Student: The target is a bacterial protein annotated as nuclear protein SET.

Target sequence: MNHESIEIKASSHGLGVFAKKIFVKNEQILHYAGAVISSGSAQEVDEADHCLQIGPNIFLGPSGEADDYLNHSCEPNSAVIINGQNATLIALRKIIPDEEIVNDYSLTVDEAGWTMRCTCDSSKCRGTIKSFRELPKDWQAHYKAMGIVPKFILENTPPRSIP

Starting antibody Fv, with heavy (HC) and light (LC) chains each numbered sequentially: VH: QVQLVQSGAEVRKPGASTKVSCKASGYTFTNYAMHWVRQAPGQGLEWMGIIDPLIGFITYAQKLQGRVTMTRDTSTSTVYMELSSLRSEDTAVYYCARNLSPRTIFFFRLGYWGQGTLVTVSS VL: QSVLTQPSSVSGTPGQRVTISCSGSSSIIGRYDVNWYQQLPGTAPKLLIYGDNKRPSGVPDRFSGSKSGTSASLAISGLQSEDEADYYCAANGDKPNTLVFGGGTKLTVL

The predicted pose of the binder on its target:
Amino acid sequence: MNHESIEIKASSHGLGVFAKKIFVKNEQILHYAGAVISSGSAQEVDEADHCLQIGPNIFLGPSGEADDYLNHSCEPNSAVIINGQNATLIALRKIIPDEEIVNDYSLTVDEAGWTMRCTCDSSKCRGTIKSFRELPKDWQAHYKAMGIVPKFILENTPPRSIP
Amino acid sequence: QVQLVQSGAEVRKPGASTKVSCKASGYTFTNYAMHWVRQAPGQGLEWMGIIDPLIGFITYAQKLQGRVTMTRDTSTSTVYMELSSLRSEDTAVYYCARNLSPRTIFFFRLGYWGQGTLVTVSS
Amino acid sequence: QSVLTQPSSVSGTPGQRVTISCSGSSSIIGRYDVNWYQQLPGTAPKLLIYGDNKRPSGVPDRFSGSKSGTSASLAISGLQSEDEADYYCAANGDKPNTLVFGGGTKLTVL
């Protein structure tokens, strides 16, 4: 649970993952350790927040490790990189000791109508966050230009859902 | 199915301690935080604190700081709440309640509740 | 110090729409989601609304939540006798990892 490079401690929003060392841009921070789950097991509306989507019908469940404590920010300093069924967290910029490690949850959600309230306190906070396809166009373009949008979102263009 | 089964009713004298248990089943115990909430007769709900059973992190309500102790036993999927130096105003039904979602600790949504444990403090 | 304020009681007749208010500070209701709990007589509380306006599975759609600024509201349409209960709003407190409940509202169905 405690690592030499990260720790779990109190944040303003509960618990969070914090750096114990300097991470440089593109440095790997952690691997997501959850079990692979096929579609249908992570589709409960009121429990959708507990799985990481890694493919169209593939999720990682809770791991019991530090990745379970990663919080959202609309101004992230890290991003999830998905390769096959493996998910790793990388630094998007220099992260200094005691800085909270945060990612933008919208980058890995491909579910129509999904929303979550955000209290990240960034000046760029979206207030209510949504799946990637439902983000404002400028946010989508920004993340695509950074090369951090998962392939399964870029390559999978299903018909629009009617809620 | 998620179940939270609490220990039975207790009668205690002022100055004593009480320890209430809450045994969880039907889910992975360490993935979800557990809250304790009490309700004095004819009164509203009072939040007492939260424990993260995975890492053992705890926050107590400020009013109860110093008198309340929360612990867990992961081998039995059980959380405990102990309240010391009991007073008559501690007479209440004590509930455990599980957070609705894992990983979203900042969303304190009490989705599943135990049946409640009446603790009566009388001389 | 944060306080969630609810009316102590409200009443209505079957079929009516009633509302229950919950007010607090901008640092609490303005910042965090408001959740609502129903407590039927002699029972444990039940989560009724979460995330300001979302219903858990099994909660009828005649229950709805809303929030504007520092005030949240629970609305019950098509009031039924079994809706007679105590209702609590709740949100994160102003200190990390804390929760606060409103004082509760007793709903009487005439």
């Amino acid at each position: 649970m405690n690592h030499e490079s990260i720790e779990i401690k109190a944040s303003s929003h509960g618990l969070g993952v914090f750096a114990k060392k300097i991470f440089v841009k593109n440095e790997q921070i952690l691997h997501y350790a959850g079990a692979v789950i096929s579609s249908g097991s992570a589709q409960e509306v009121d429990e959708a927040d507990h799985c990481l989507q890694i493919g169209p019908n593939i999720f990682l469940g809770p791991s019991g490790e530090a990745d379970d404590y990663l919080n959202h920010s609309c101004e992230p300093n890290s991003a999830v990189i998905i390769n096959g069924q493996n998910a790793t967290l990388i630094a998007l910029r220099k992260i200094i000791p005691d800085e909270e490690i945060v990612n933008d949850y919208s980058l890995t959600v491909d579910e129509a109508g999904w929303t979550m309230r955000c209290t990240c306190d960034s000046s760029k906070c979206r207030g209510t966050i949504k799946s990637f396809r439902e983000l404002p166009k400028d946010w989508q373009a920004h993340y695509k230009a950074m090369g951090i949008v998962p392939k399964f979102i870029l390559e999978n263009t299903p018909p629009r859902s009617i809620p | 199915q998620v179940q939270l089964v609490q220990s039975g009713a207790e009668v205690r004298k002022p100055g004593a301690s009480t320890k209430v248990s809450c045994k969880a089943s039907g889910y992975t115990f360490t993935n979800y935080a557990m809250h304790w909430v009490r309700q004095a007769p004819g009164q509203g709900l009072e939040w007492m604190g939260i424990i993260d059973p995975l890492i053992g992190f705890i926050t107590y309500a400020q009013k109860l700081q110093g008198r309340v102790t929360m612990t867990r036993d992961t081998s039995t999927s059980t959380v405990y709440m102990e309240l010391s130096s009991l007073r008559s105003e501690d007479t209440a039904v004590y509930y455990c309640a599980r957070n609705l979602s894992p990983r979203t600790i900042f969303f304190f949504r009490l989705g599943y509740w135990g049946q409640g444990t009446l603790v009566t403090v009388s001389s | 110090q944060s306080v969630l304020t609810q009316p102590s009681s409200v009443s209505g007749t079957p079929g009516q729409r009633v509302t229950i208010s919950c007010s607090g500070s901008s640092s609490i209701i303005g910042r965090y989601d408001v959740n609502w709990y129903q407590q039927l007589p002699g029972t444990a509380p039940k989560l009724l609304i979460y995330g300001d306006n979302k219903r858990p599975s099994g909660v009828p759609d005649r229950f709805s939540g809303s929030k504007s600024g520092t005030s949240a509201s629970l609305a019950i349409s098509g009031l039924q006798s079994e809706d007679e209960a105590d209702y609590y709003c709740a949100a994160n407190g102003d200190k990390p990892n804390t929760l606060v409940f409103g004082g509760g509202t007793k709903l009487t169905v005439l």

All structures and binding outcomes here are predictions, with no experiment behind them.

The first design changes HC Pro102 to Thr and LC Lys54 to Leu. The proline rests against target His50, and the lysine hydrogen-bonds to target Thr115. What is expected for binding?

Tutor: It is likely impaired relative to the start, which remains the running best. No reliable bound arrangement emerges, so the contacts cannot explain why.

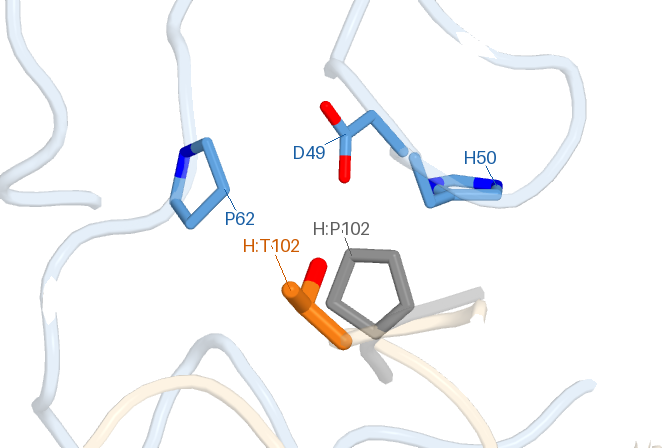
HC Pro102 to Thr, with the old side chain gray, the new one orange, and target Asp49, His50 and Pro62 blue. These views use one predicted model apiece and draw its polar contacts as dashes; the text goes by what most predictions agree on, which may be fewer bonds.

Student: Take HC Pro102 to Gly with HC Ile105 to Asn. The isoleucine lies against target Gly14, Leu15 and Tyr69. True or false: predicted binding is weaker?

Tutor: False; it is predicted to be tighter, and both substitutions carry forward. The glycine grazes target Asp49 and His50, while the asparagine lightly touches the isoleucine's former neighbors plus target His13 and Asn71. The HC Asn31 backbone gains a hydrogen bond to target His50. A more flexible, more polar loop may settle better here, though these faint contacts explain little.

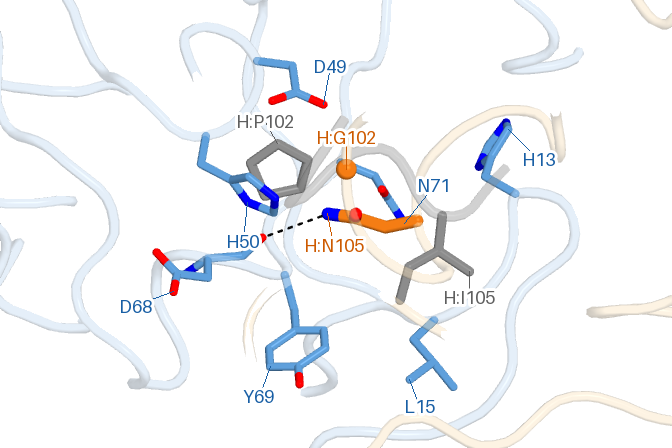
HC Pro102 to Gly and HC Ile105 to Asn, near target His13, Leu15, His50 and Tyr69.

Student: Would HC Asn105 to Asp with LC Asp52 to Thr disrupt binding? The asparagine makes those light contacts, and LC Asp52 forms a salt bridge with target Arg117.

Tutor: Yes, predicted binding is severely disrupted, with no dependable placement of the antibody. A new negative charge near target Asp68 may be unwelcome, but its effect cannot be separated from removing the salt bridge.

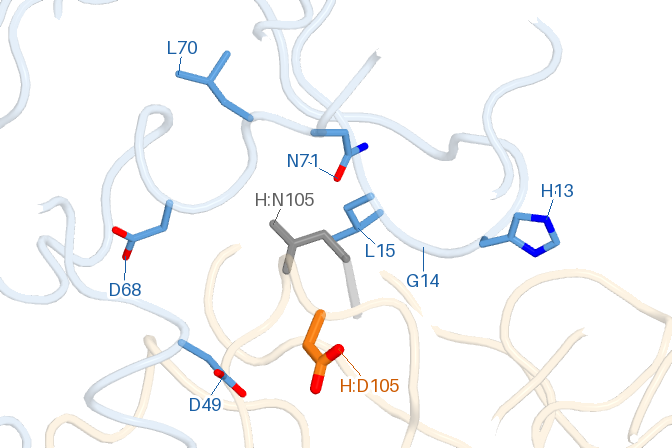
HC Asn105 to Asp, near target His13, Asp68 and Asn71.

Student: HC Tyr32 contacts target Glu47, and HC Leu54 contacts target Gly64 and Tyr69. Are HC Tyr32 to Pro and HC Leu54 to Gly likely to reinforce the interaction?

Tutor: No, they are predicted to undermine it. The proline holds no lasting contact, and the glycine only brushes target Met1 and Tyr69. The antibody shifts, and HC Arg103 loses its salt bridge to target Asp68. Removing two substantial side chains probably takes away support for the original orientation.

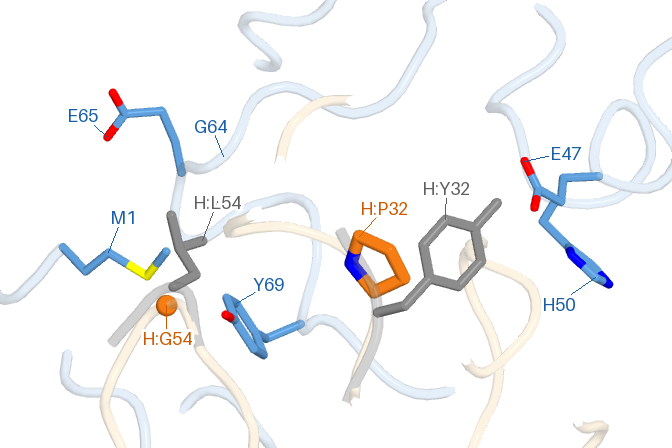
HC Tyr32 to Pro and HC Leu54 to Gly, near target Glu47, Gly64 and Tyr69.

Student: Imagine the running best with only HC Arg103 to Lys and LC Asp33 to Trp. The arginine pairs with target Asp68 and touches target His50 and Tyr69; the aspartate pairs with target Arg117. How would affinity compare?

Tutor: Expected affinity is much lower, and no convincing complex forms. Lysine keeps the charge but lacks arginine's broad hydrogen-bonding group, while tryptophan cannot form a salt bridge. Either could matter.

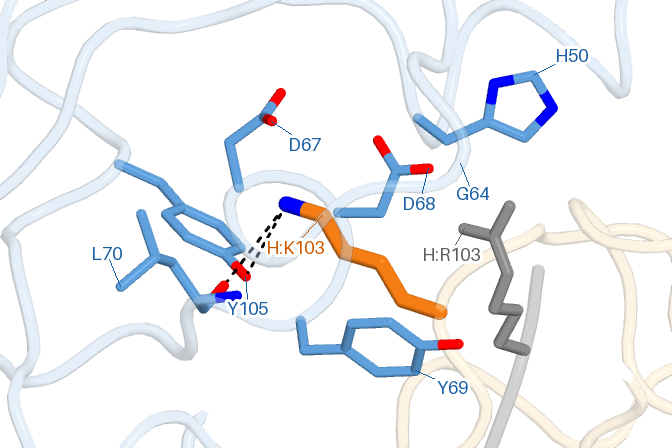
HC Arg103 to Lys, near target His50, Asp68 and Tyr69.

Student: What is expected from HC Tyr32 to Asn with HC Ile55 to Met? The old residues sit against target Glu47 and Ile8, respectively.

Tutor: Predicted binding is greatly impaired relative to the running best. The aromatic ring or the branched side chain may supply a fit that its replacement lacks, but the structure is too uncertain to tell.

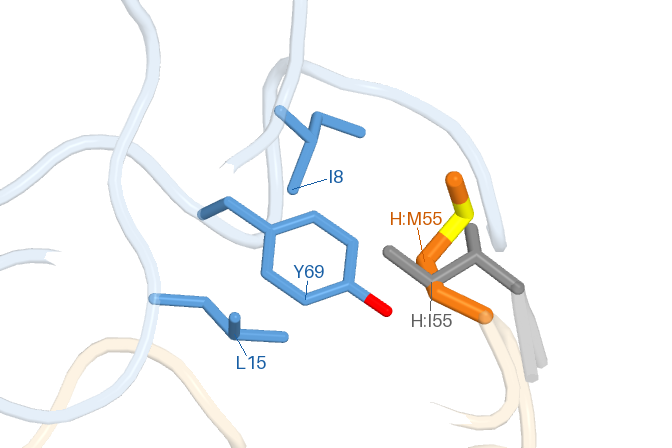
HC Ile55 to Met, near target Ile8, Leu15 and Tyr69.

Student: Now HC Asn31 to Leu accompanies LC Asp33 to Trp. The asparagine hydrogen-bonds to target Glu47 and, through its backbone, target His50; the aspartate pairs with target Arg117. Is it true that this design should bind less tightly?

Tutor: True, far less tightly in the prediction. The leucine keeps the backbone bond and touches target His50 and Pro62, but loses the bond to target Glu47. The tryptophan lies against target Met116 and Arg117. Both designs containing it fare badly, suggesting that bulk cannot replace the charge pair, although neither isolates it.

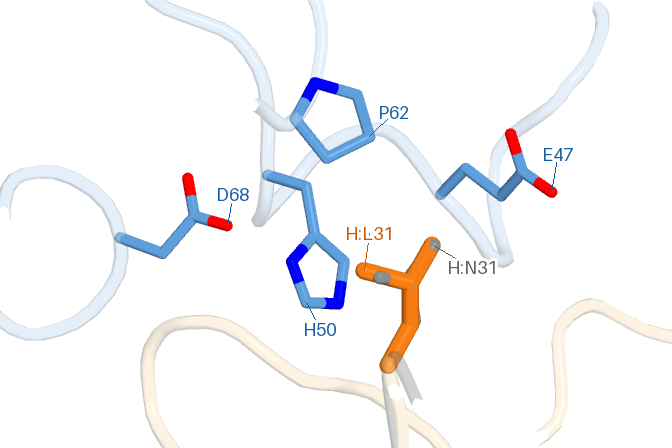
HC Asn31 to Leu, near target Glu47, His50 and Pro62.

Student: Would HC Asp52 to Glu with HC Leu54 to Ile disrupt binding? The aspartate touches target Leu15 and hydrogen-bonds to target Tyr69, while the leucine meets target Gly64 and Tyr69.

Tutor: Yes, modelled binding weakens. The glutamate retains only the contact with target Leu15, and the isoleucine meets target Ile8 and Tyr69. The longer acid may overshoot its hydrogen-bonding position, and a new bond from the HC Thr30 backbone to target Tyr69 apparently does not compensate.

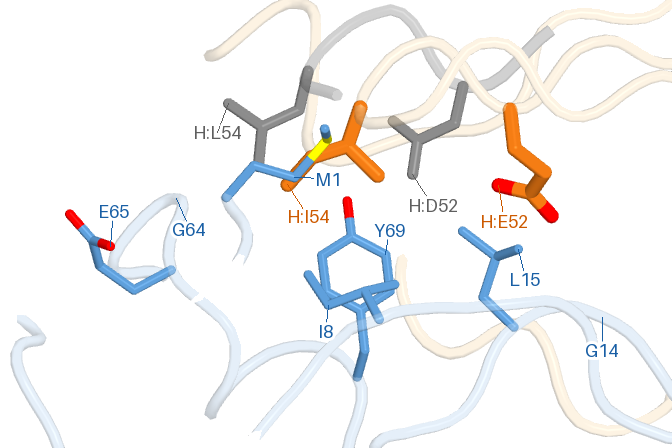
HC Asp52 to Glu and HC Leu54 to Ile, near target Ile8, Leu15 and Tyr69.

Student: Are HC Asn31 to Phe and HC Thr104 to Ser likely to reinforce the interaction? The asparagine bonds to target Glu47 and His50; the threonine skims target His13, Leu15 and Tyr69.

Tutor: Yes, it is predicted to strengthen, and this becomes the running best. The phenylalanine covers target Pro62, Ser63 and Gly64. The serine touches target Tyr69 and hydrogen-bonds to the target's Asp68 backbone and Tyr105. A flat ring plausibly suits that stretch of small residues, and serine may let its loop sit closer. Either could drive the gain.

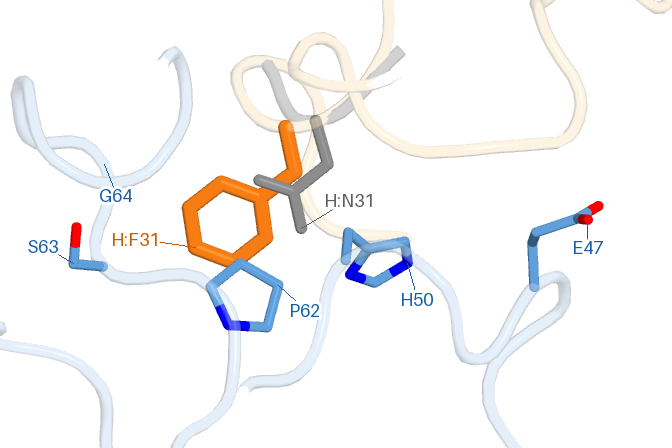
HC Asn31 to Phe, near target Pro62, Ser63 and Gly64.

Student: Suppose we add only HC Asp52 to Gln and LC Tyr32 to Ile. The aspartate still bonds to target Tyr69, and the LC tyrosine grazes target Ser12, Arg117 and Thr119. How would affinity compare?

Tutor: Computed affinity is much lower. The glutamine touches target Leu15 without bonding to target Tyr69, the isoleucine finds no stable partner, and the antibody shifts. This again suggests that the short acid helps position its loop.

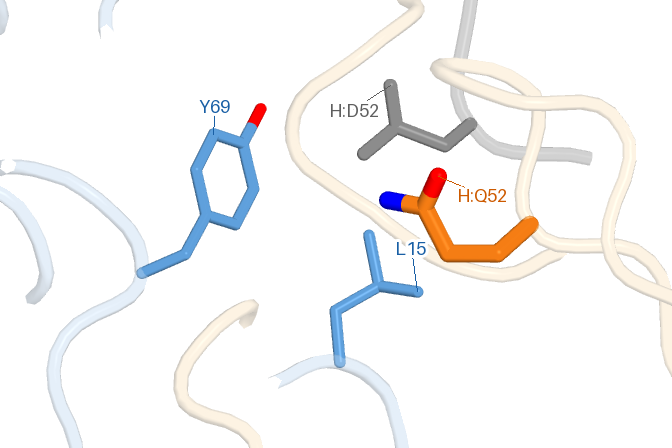
HC Asp52 to Gln, near target Leu15 and Tyr69.

Student: What is the outlook for HC Leu54 to Phe with LC Arg31 to Lys? The leucine touches target Met1, Gly64 and Tyr69. The arginine pairs with target Asp121 and bonds to the backbone of target Thr119.

Tutor: Binding is expected to be greatly impaired. The phenylalanine loses contact with target Tyr69, and the lysine keeps the salt bridge but drops the backbone bond. Preserving hydrophobicity and charge seems insufficient when the shapes change.

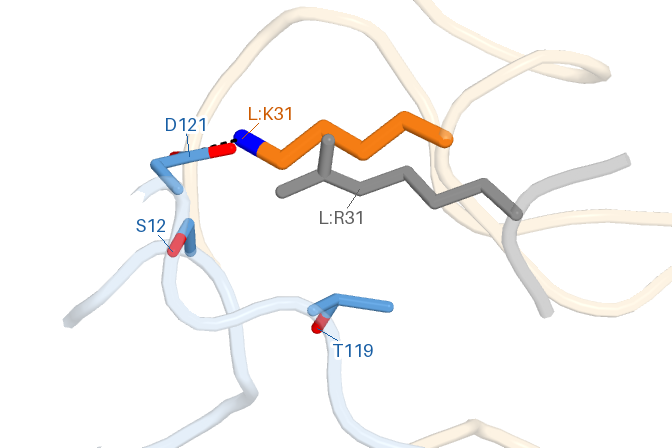
LC Arg31 to Lys, near target Ser12, Thr119 and Asp121.

Student: Consider HC Leu54 to Asn with LC Pro96 to Ser. The leucine has those same contacts, and the proline just reaches target Ser11 and Ser12. True or false: predicted binding is weaker?

Tutor: False; it is tighter in the prediction, making this the running best. The asparagine hydrogen-bonds to target Tyr69 and the backbone of target Gly64. The serine bonds to the backbone of target Ser11 and rests against target Ser12. Both appear to satisfy polar groups that the old side chains could only touch.

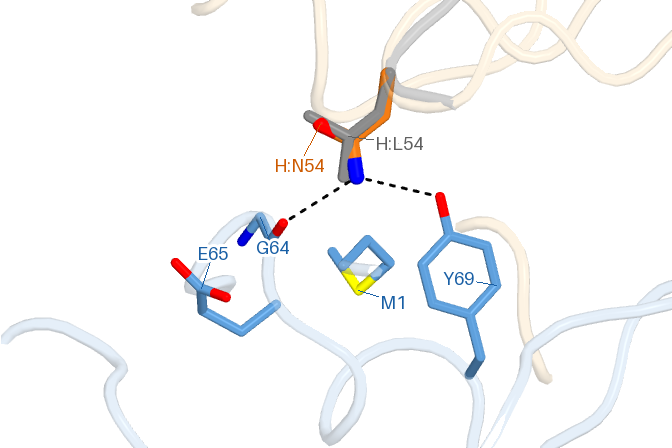
HC Leu54 to Asn, near target Gly64 and Tyr69.

Student: Would HC Phe106 to Met with LC Tyr50 to Phe disrupt binding? HC Phe106 contacts target His13, Gly14 and Asn71, while the tyrosine brushes target Asp46.

Tutor: No, predicted binding looks undisturbed, and the running best stays. The methionine touches target His13 and Thr119, with a backbone-to-backbone bond to that histidine. LC Phe50 makes no persistent contact. A flexible hydrophobic side chain may stand in for the HC ring, and the LC hydroxyl seems dispensable.

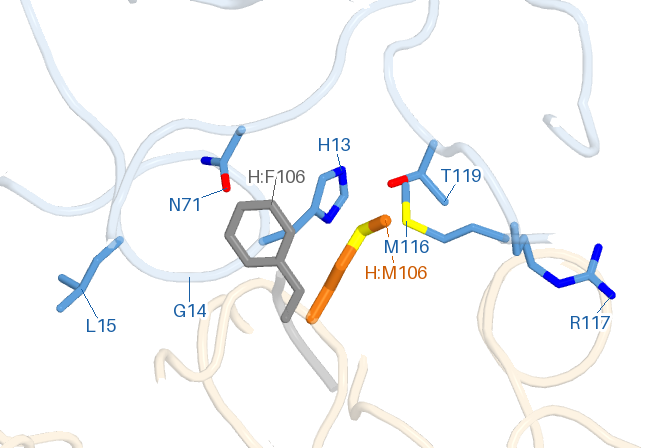
HC Phe106 to Met, near target His13, Gly14, Asn71 and Thr119.

Student: Should LC Asp52 to Met with LC Ser96 to Met reinforce the interaction? The aspartate pairs with target Arg117, and the serine bonds to target Ser11.

Tutor: No, the prediction leaves it about as is, so neither is kept. LC Met52 touches target Thr128, and LC Met96 lies along target Ala10, Ser11 and Ser12. Added packing may offset the lost polar contacts.

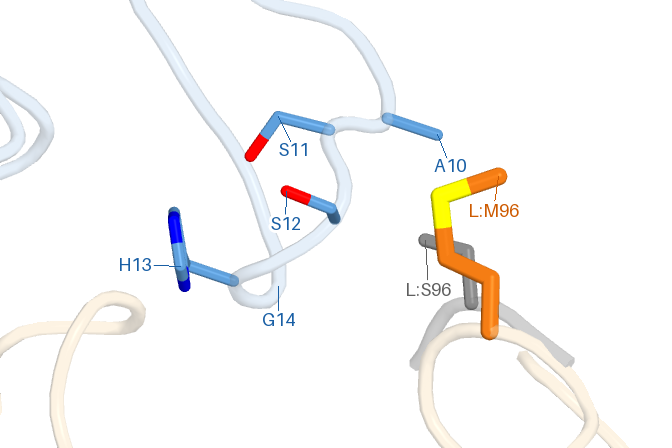
LC Ser96 to Met, near target Ala10, Ser11 and Ser12.

Student: Picture the running best with HC Phe31 to Asn and HC Phe106 to Gly. One ring covers target Pro62 through Gly64, the other target His13, Gly14 and Asn71. How would affinity compare?

Tutor: Predicted affinity is lower. The asparagine touches only target Pro62, and the glycine offers just a backbone bond to target His13. Lost packing at either site is a plausible cause.

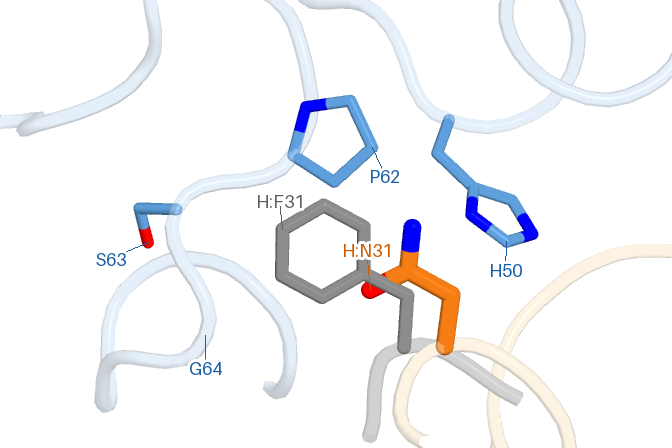
HC Phe31 to Asn, near target Pro62, Ser63 and Gly64.

Student: What is expected from HC Arg103 to Val with LC Tyr32 to Ile? The arginine pairs with target Asp68, and the tyrosine now contacts target His13 and Thr119.

Tutor: Binding is predicted to be impaired. The valine touches target Tyr69 but cannot pair with an acid. The isoleucine keeps only target Thr119, which neighboring LC Arg31 lets go. The missing salt bridge and the thinner LC contacts may both contribute.

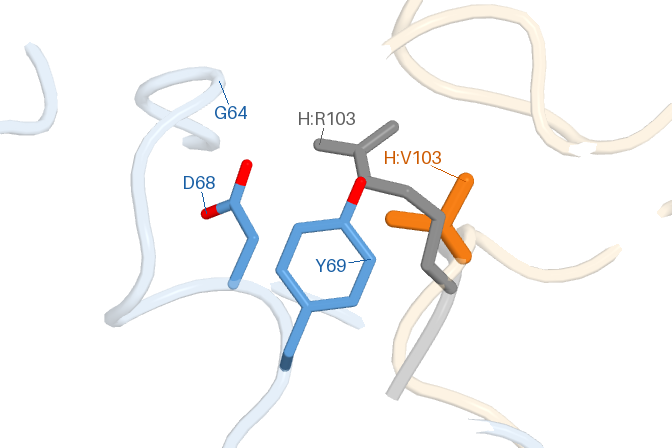
HC Arg103 to Val, near target Asp68 and Tyr69.

Student: Would HC Asp52 to Leu with LC Lys54 to Asn disrupt binding? The aspartate bonds to target Tyr69, and the lysine to the backbone of target Thr115.

Tutor: Yes, severely according to the prediction, which yields no trustworthy complex. Leucine's side chain cannot accept a hydrogen bond, which fits the other setbacks at HC Asp52, though the LC substitution may also hurt.

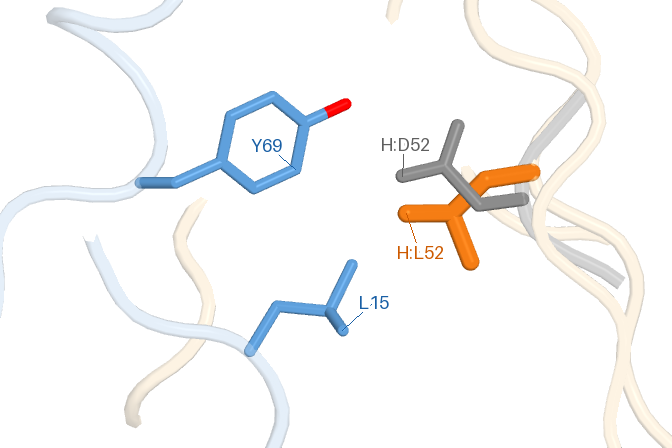
HC Asp52 to Leu, near target Leu15 and Tyr69.

Student: Which design is best overall?

Tutor: The one combining HC Asn31 to Phe, HC Leu54 to Asn, HC Pro102 to Gly, HC Thr104 to Ser, HC Ile105 to Asn and LC Pro96 to Ser. Its predicted binding is far better than the start's, with moderate confidence in the interface.

Its sequence: VH: QVQLVQSGAEVRKPGASTKVSCKASGYTFTFYAMHWVRQAPGQGLEWMGIIDPNIGFITYAQKLQGRVTMTRDTSTSTVYMELSSLRSEDTAVYYCARNLSGRSNFFFRLGYWGQGTLVTVSS VL: QSVLTQPSSVSGTPGQRVTISCSGSSSIIGRYDVNWYQQLPGTAPKLLIYGDNKRPSGVPDRFSGSKSGTSASLAISGLQSEDEADYYCAANGDKSNTLVFGGGTKLTVL

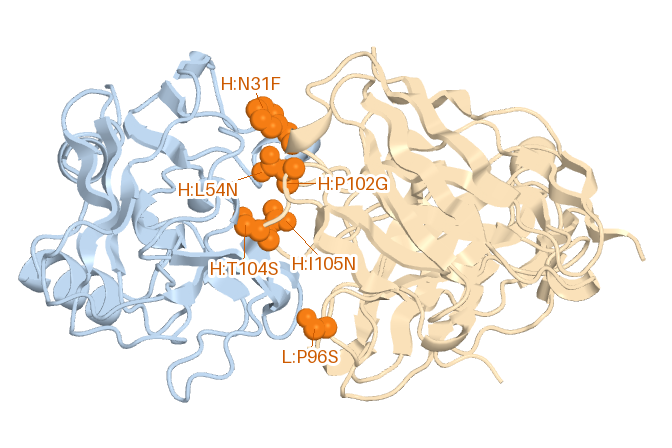
The final complex, with the target pale blue, the binder pale orange and the substituted side chains as orange spheres.

Student: What does this target want from a binder?

Tutor: The predictions favor short polar side chains around target Tyr69, namely HC Asp52 and HC Asn54. They favor hydrophobic cover nearby: HC Phe31 over target Pro62 through Gly64, HC Ile55 at target Ile8, and phenylalanine or methionine at HC position 106 against target His13. Small or neutral polar residues suit HC positions 102, 104 and 105, while LC position 96 accepts serine or methionine.

They also favor keeping the charge pairs of HC Arg103 with target Asp68, LC Asp33 with target Arg117, and LC Arg31 with target Asp121. They disfavor replacing HC Asp52 or HC Tyr32, swapping those arginines even for lysine, and placing aspartate at HC position 105 or tryptophan at LC position 33. Because every design changes two residues together, each single-position preference remains an inference.